# A Helical Minibinder for a DUF1659 Protein

The target was a DUF1659 domain-containing protein from Eubacteriales, and the sequence used may represent a single domain of it. Its binding site combined the face of a helix with neighbouring strands and loops.

Target sequence: MAVIALKEPSTLKVKFNHGADTNGKAIIKTKSFANVKPTTLNDDLYEVASAVASLQEHDLYEVSKVDNTTLAE

Starting binder, 83 residues: MSESVRRAVSFQRRLANSAVRAAKKAKSLTEISSLVSSFDLATEMFLRGMNSDRDKRDFSRAMRILRRRLSIRVKRIIRRKFQ

Folding the sequences together gives this model.
Amino acid sequence: MAVIALKEPSTLKVKFNHGADTNGKAIIKTKSFANVKPTTLNDDLYEVASAVASLQEHDLYEVSKVDNTTLAE
Amino acid sequence: MSESVRRAVSFQRRLANSAVRAAKKAKSLTEISSLVSSFDLATEMFLRGMNSDRDKRDFSRAMRILRRRLSIRVKRIIRRKFQ
Repeated sequence: MAVIALKEPSTLKVKFNHGADTNGKAIIKTKSFANVKPTTLNDDLYEVASAVASLQEHDLYEVSKVDNTTLAE
Repeated sequence: MSESVRRAVSFQRRLANSAVRAAKKAKSLTEISSLVSSFDLATEMFLRGMNSDRDKRDFSRAMRILRRRLSIRVKRIIRRKFQ
């Protein structure tokens, strides 16, 4: 009974700072990108997210990679 | 072509060249596949950040050319290293 780990596609979540509201609270907007190869290098993911933030003129707040693994026989 | 598209294309051109350089040093096909996937992800992320249909069309046209050239360059590297 051997259990194998199947790495599923990952989700990249990118949070952008859109400034502050009238109370001074930060406005954070999240974009999610599905179907990311789980072997994509973390350095590449961050570099691309940073470039996108720069082109949109919004500060990069956070980058998260959500990995999914299915355990099966 | 708008300034936003021009900057995004410039980034993608640099990313493609960097991917080719890394592919020459890669030790596996999985490593090379990941480099190409990074290019494709960046294309999607830039497109979703564009507001106008014209910008999306201009960028997509540029990406078809760059992506085709990237594929050709990568196939040559794979042939030399692994086949």

On the target, V48, A49, A51, V52 and L55 of the helix formed a nonpolar surface with L12 and F33 of the strands. Polar target residues, including K31, K37, T39 and D44, bordered it. The binder met this site mainly through helix 2, with support from helix 1.

All structures and binding effects described here were computed, and none came from measurement. Each trial altered the best design so far, called the incumbent, and was compared with it.

## The nonpolar face

Trial 1 changed A to L at position 8, in binder helix 1, and the variant's predicted binding was weaker than the incumbent's. The alanine had only grazed target L55, and with leucine the binder could not be placed reliably. The larger side chain may have lacked room, but there were no dependable contacts to confirm this.

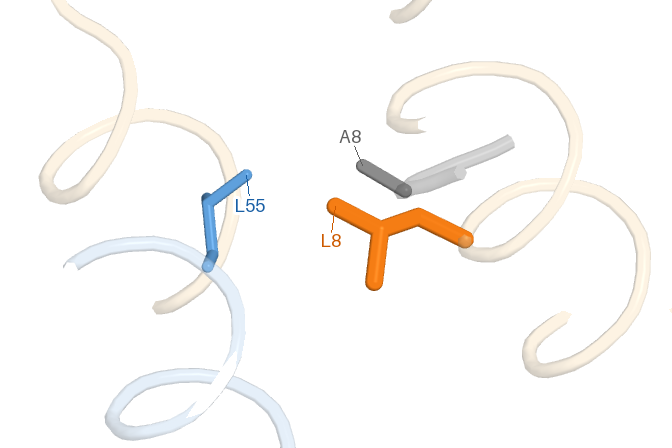
A to L at binder position 8 beside target L55, with the old side chain in gray, the new one in orange and the target's residues in blue. Throughout, dashed lines are the polar contacts of just the one model drawn; the discussion ignores those that don't recur across predictions.

In trial 2, with M to K at position 45 in helix 2, affinity was expected to fall sharply. The methionine had lain among target L12, F33, V48, A49 and V52, while the lysine variant had no trustworthy bound arrangement. Lysine is similarly long and flexible, so the likely cost was bringing its charge into a nonpolar pocket.

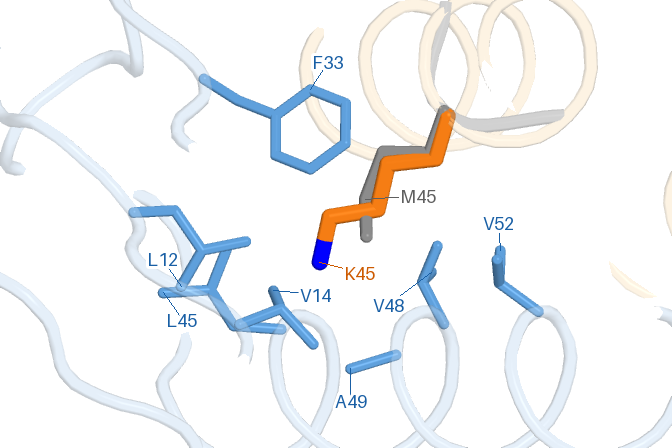
M to K at binder position 45, laid onto the earlier design's pose, with target L12, V14, F33, L45, V48, A49 and V52.

Trial 3 combined S to L at position 33 with F to Y at position 46, both in helix 2. For binding, the pair was predicted to be highly detrimental. Binder S33 had hydrogen-bonded to target K37, and binder F46 had rested against target A51, V52 and L55. The variant's placement was uncertain. Losing the serine's hydrogen bond or burying a tyrosine hydroxyl could each have hurt, and the trial did not separate them.

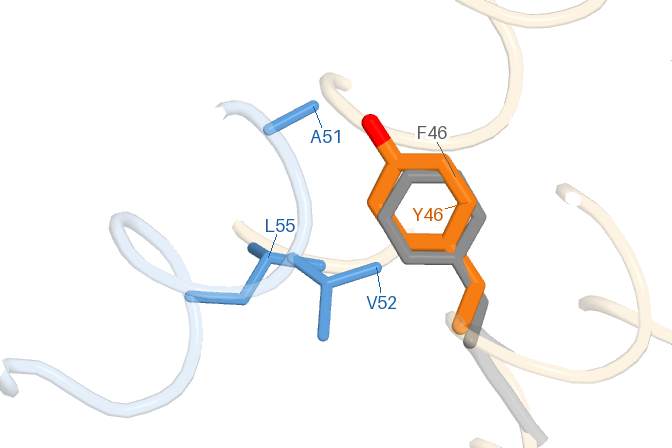
F to Y at binder position 46, with target A51, V52 and L55.

Trial 4 assessed M to V at position 45, and modelled binding was far weaker than the incumbent's. Whereas methionine had spanned the target's helix and strands, valine gave no reliable complex. A short side chain that branches next to the backbone probably could not fill the same space, and valine is also less favorable in a helix.

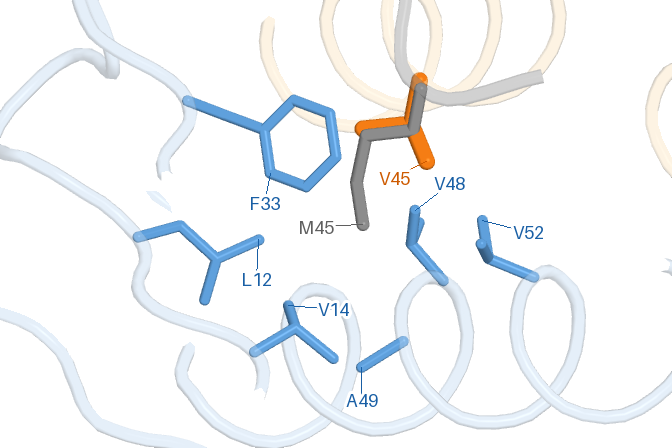
M to V at binder position 45, with target L12, V14, F33, V48, A49 and V52.

With A to F at position 42 in helix 2, trial 5 was expected to leave affinity about where it was. Alanine had touched target V48, and the ring reached target D44 and L45 as well. Nearby, binder F46 gained contact with target V48, but binder M45 lost target V52. These gains and losses may have cancelled, and the starting design remained the incumbent.

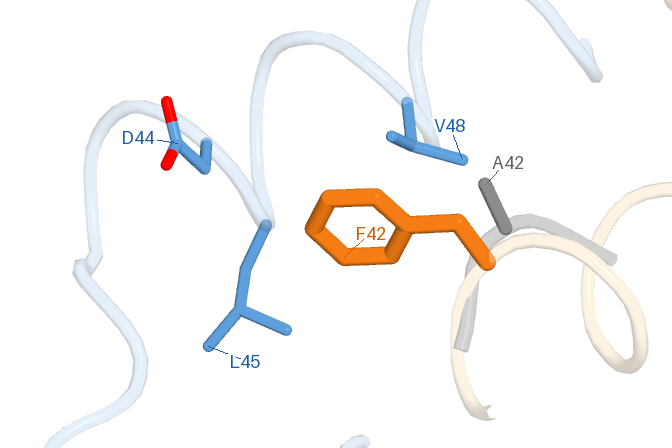
A to F at binder position 42, with target D44, L45 and V48.

## The borders of the site and the pocket between them

Trial 6 changed A to R at position 22 in helix 1, which was predicted to be strongly beneficial for binding. Alanine had made no lasting contact, whereas arginine formed a salt bridge with target D44. Its length and positive charge apparently let helix 1 engage an acidic group that alanine could not reach. This variant became the incumbent.

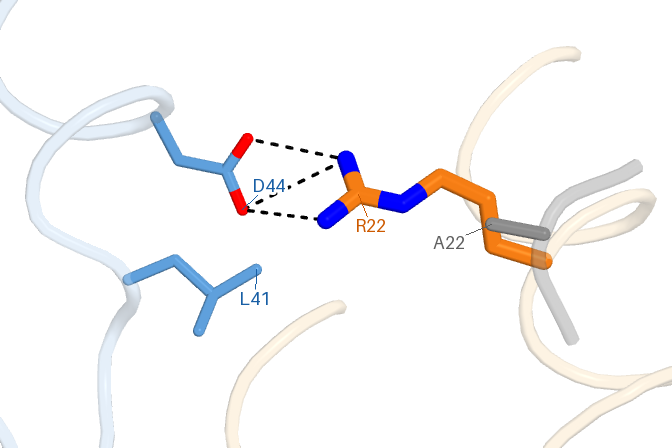
A to R at binder position 22, with target L41 and D44.

The variant in trial 7 carried R to S at position 48 and G to I at position 49, both in helix 2, and its computed binding was stronger than the incumbent's. Serine kept the arginine's backbone hydrogen bond to target K31 and its contact with target F33, but gave up a hydrogen bond to the backbone of target S32. Glycine had only skimmed target K31 and Q56, while isoleucine settled against them and against target V52 and L55. The added nonpolar coverage was a plausible source of the gain, although neither change was tested alone. Both were carried forward.

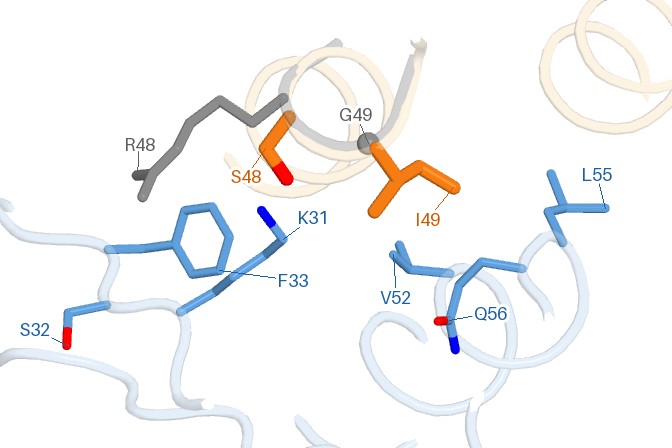
R to S at binder position 48 and G to I at position 49, with target K31, S32, F33, V52, L55 and Q56.

In trial 8, given S to K at position 37 and M to V at position 45 in helix 2, affinity was predicted to drop steeply. The lysine lay against target K37, as the serine had. Valine retained target F33, V48 and V52 but lost L12 and A49. Because this valine had been damaging alone in trial 4, an underfilled pocket was the likelier cause, though repulsion between the lysines could have contributed.

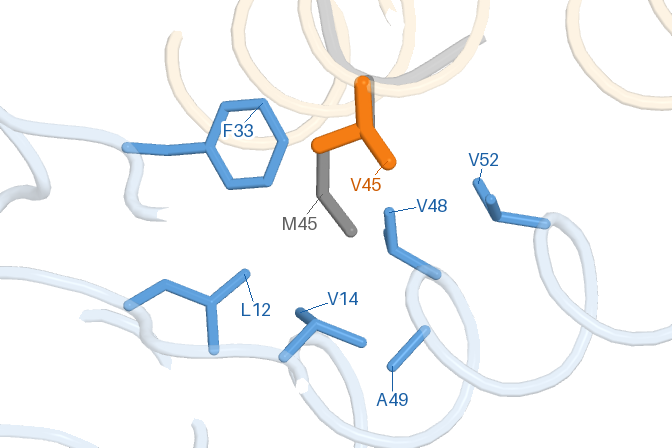
M to V at binder position 45, shown among target L12, V14, F33, V48, A49 and V52.

Trial 9 changed S to T at position 4 in helix 1 and was neutral as far as predicted binding went. Both residues merely brushed target L55, so the extra methyl group seemed to have little to act on. The incumbent kept its serine.

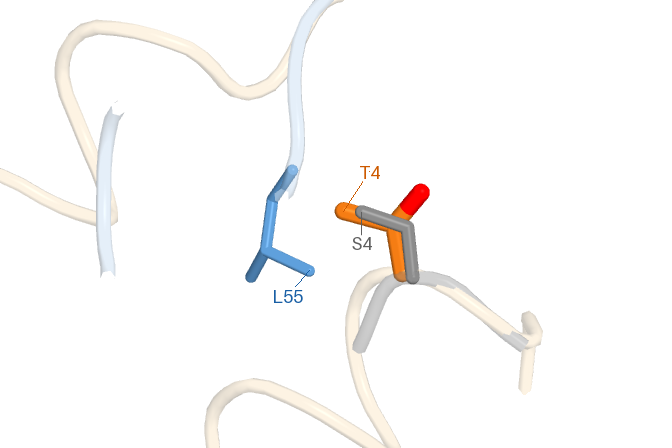
S to T at binder position 4, with target L55.

Trial 10 assessed S to D at position 48, and modelled binding was on par with the incumbent's. Aspartate stayed against target F33 and met target K31 through packing and a salt bridge, in place of the backbone hydrogen bond. Binder I49, however, lost its contact with that lysine. The new charge pair appeared to replace existing interactions with no net benefit, and it was not retained.

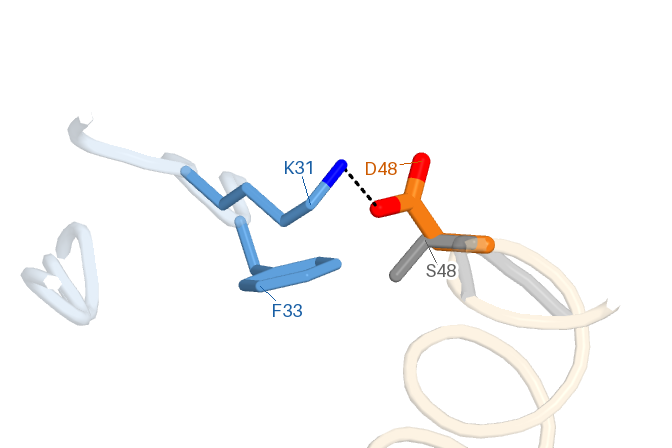
S to D at binder position 48, with target K31 and F33.

With S to W at position 33 in trial 11, affinity was expected to decrease. In this incumbent the serine made only glancing contact with target K37, and tryptophan found no stable partner. Binder F11 and S34 gained contacts with target V48 and T39, respectively, while binder S48 lost its backbone hydrogen bond to target K31. The bulky ring may have shifted the binder, but the local contacts did not explain the loss.

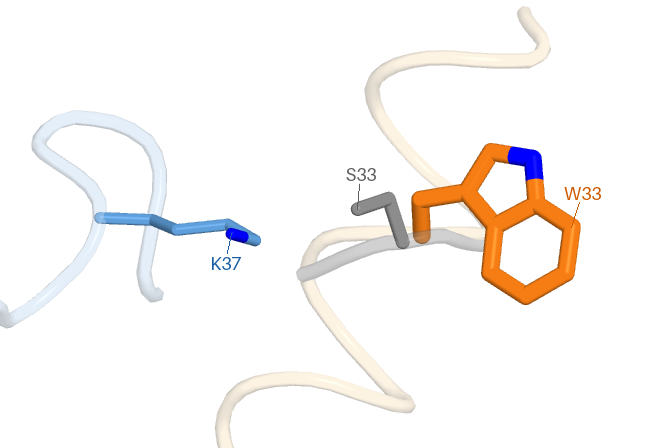
S to W at binder position 33, with target K37.

## The surface around target V52

Trial 12 changed M to L at position 45, and the predicted effect on binding was detrimental. Leucine held target L12, F33 and V52 but missed V48 and A49. Binder L41 picked up target L12, and binder I49 lost target K31. Nonpolar character alone seemed insufficient, since branched leucine did not reproduce the reach of the unbranched methionine.

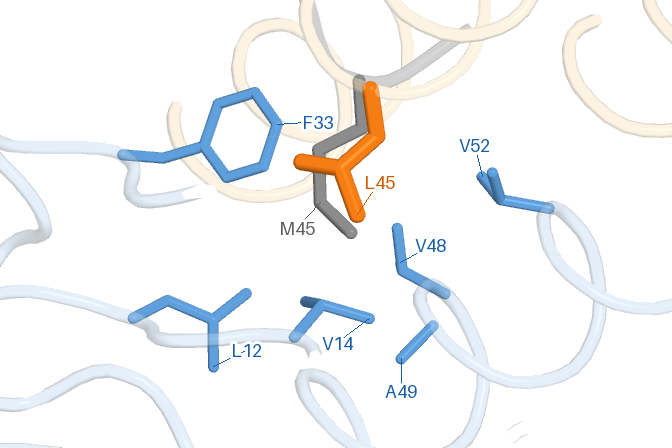
M to L at binder position 45, with target L12, V14, F33, V48, A49 and V52.

In trial 13, the variant with M to F at position 45 was computed to bind more weakly than the incumbent. The ring kept target F33, V48, A49 and V52 and exchanged L12 for V14 and F16. Meanwhile, binder L41 lost target V36, and binder I49 lost target Q56. Accommodating a rigid ring probably disturbed its neighbours. Taken together, the replacements at position 45 suggested a pocket selective for shape as well as nonpolar character.

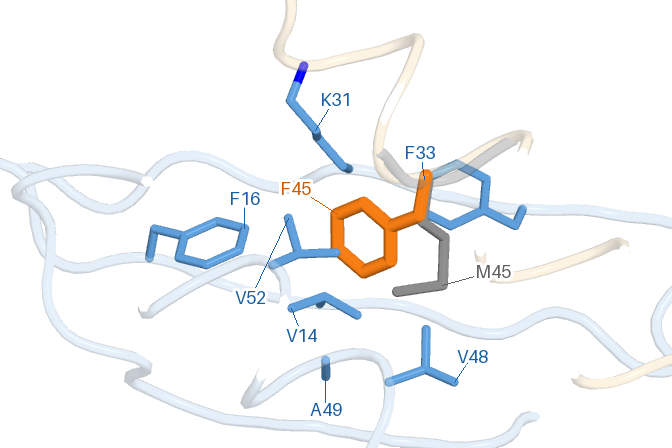
M to F at binder position 45, with target V14, F16, K31, F33, V48, A49 and V52.

In trial 14, F to L at position 46 was expected to lower affinity. Phenylalanine had covered target A51, V52 and L55, whereas leucine reached only V52. The backbone hydrogen bond from binder S48 to target K31 also disappeared. This stretch of the target helix appeared to suit the broader face of a phenyl ring.

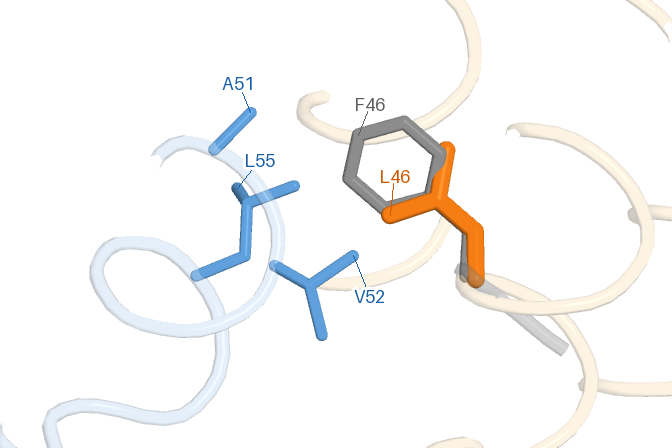
F to L at binder position 46, with target A51, V52 and L55.

## Target D44 and the adjoining loop

Trial 15 changed R to N at position 22, which was severely detrimental to predicted binding. The salt bridge with target D44 vanished, and the shorter, uncharged asparagine made no persistent contact. Binder R7 gained a hydrogen bond to the backbone of target S54, and binder F11 gained target V48, but these did not compensate. Asparagine thus resembled the original alanine, supporting the inference that reach and positive charge mattered here.

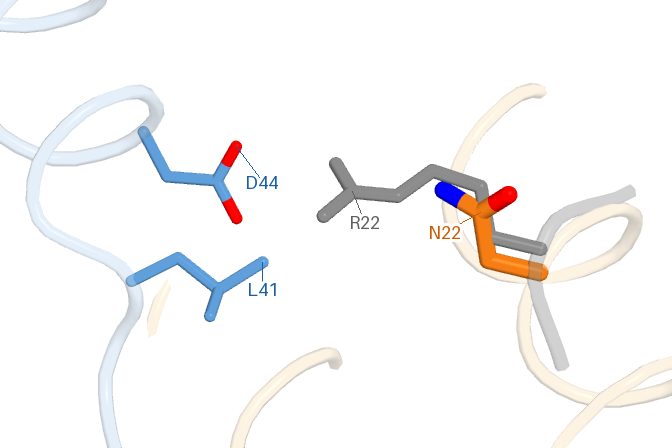
R to N at binder position 22, with target L41 and D44.

Trial 16 assessed L to P at position 41 in binder helix 2, and computed binding roughly matched the incumbent's. Proline kept target V36 but lost F33. Binder T30 and S34 lost their interactions with target T39, and binder E44 lost target F33. In exchange, binder R7 hydrogen-bonded to target S54, and binder F11 and S34 met target V48 and L41, respectively. Proline usually disrupts helices, and these shifts did not fully explain why it was tolerated. Leucine stayed in the incumbent.

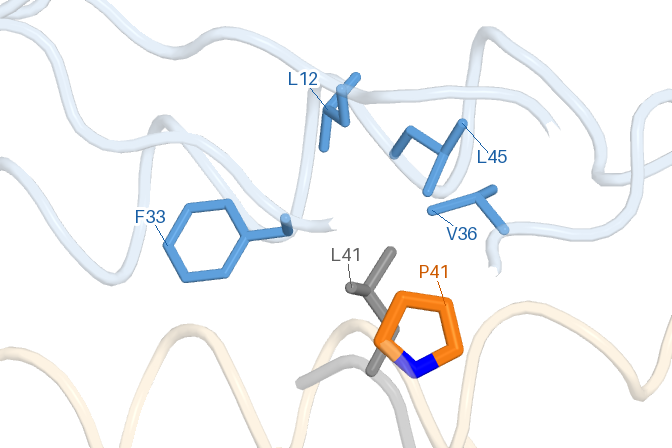
L to P at binder position 41, with target L12, F33, V36 and L45.

With S to L at position 38 in helix 2, trial 17 was expected to increase affinity. Serine had sat loosely beside target T40, D44 and V48. Leucine fitted against target D44 and V48, and binder F11 also gained contact with that valine. The larger, helix-favoring side chain probably filled a gap at the edge of the nonpolar surface. The variant became the incumbent.

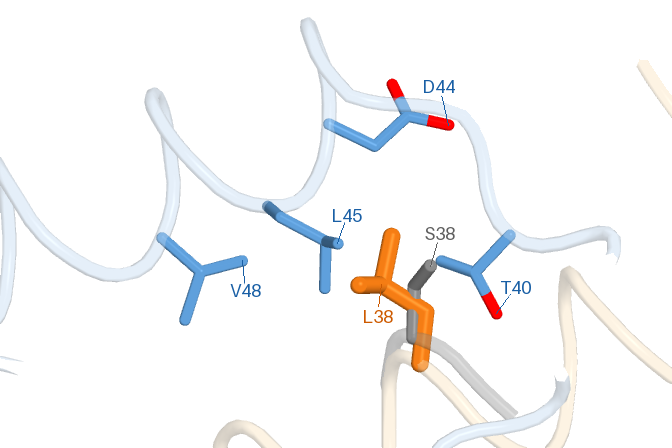
S to L at binder position 38, with target T40, D44, L45 and V48.

## The flanks at target L55 and K37

Trial 18 paired R to I at position 7 in helix 1 with S to E at position 33 in helix 2, and the combination was neutral for predicted binding. Isoleucine leaned on target L55 as arginine had. Glutamate, like serine, hardly engaged target K37 and formed no salt bridge despite its opposite charge. The contacts were essentially unchanged, and neither change was kept.

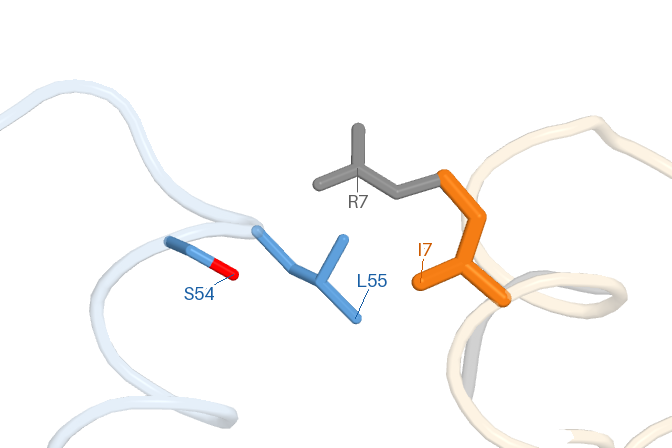
R to I at binder position 7, with target S54 and L55.

## The whole interface

The best design was the variant from trial 17, predicted to bind far better than the start and with a confidently modelled interface. It carried A to R at position 22, S to L at position 38, R to S at position 48 and G to I at position 49.

Final binder: MSESVRRAVSFQRRLANSAVRRAKKAKSLTEISSLVSLFDLATEMFLSIMNSDRDKRDFSRAMRILRRRLSIRVKRIIRRKFQ

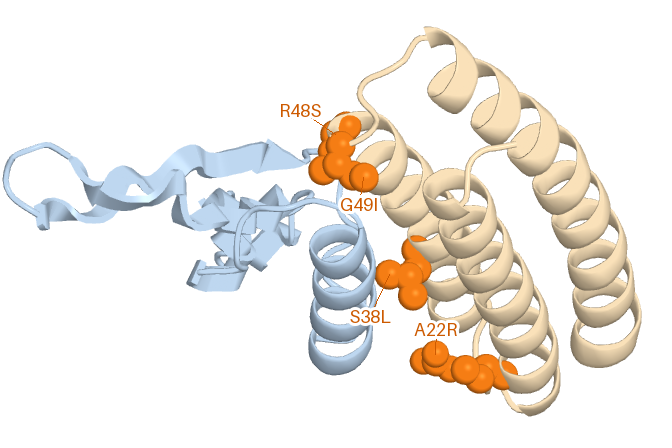
The final complex, with the target in pale blue, the binder in pale orange and the side chains that differ from the start as orange spheres.

The predictions favored a closely fitted nonpolar face on binder helix 2. Position 45 was best served by flexible methionine, lying between the target's strands and helix, and position 46 by phenylalanine over target A51, V52 and L55. Leucine at position 38 extended this face beside target V48. Isoleucine at position 49, tested together with serine at position 48, extended it toward target L55 and Q56. On helix 1, the predictions strongly favored a long, positively charged arginine at position 22, paired with target D44.

The predictions disfavored charged, branched or aromatic replacements at binder position 45, a smaller side chain at 46, a short uncharged one at 22, leucine at 8 and tryptophan at 33. Further changes at binder positions 4, 7, 41, 42 and 48 were tolerated without benefit. Overall, modelled binding improved when new contacts were added around M45 and F46 while those binder residues kept their fit.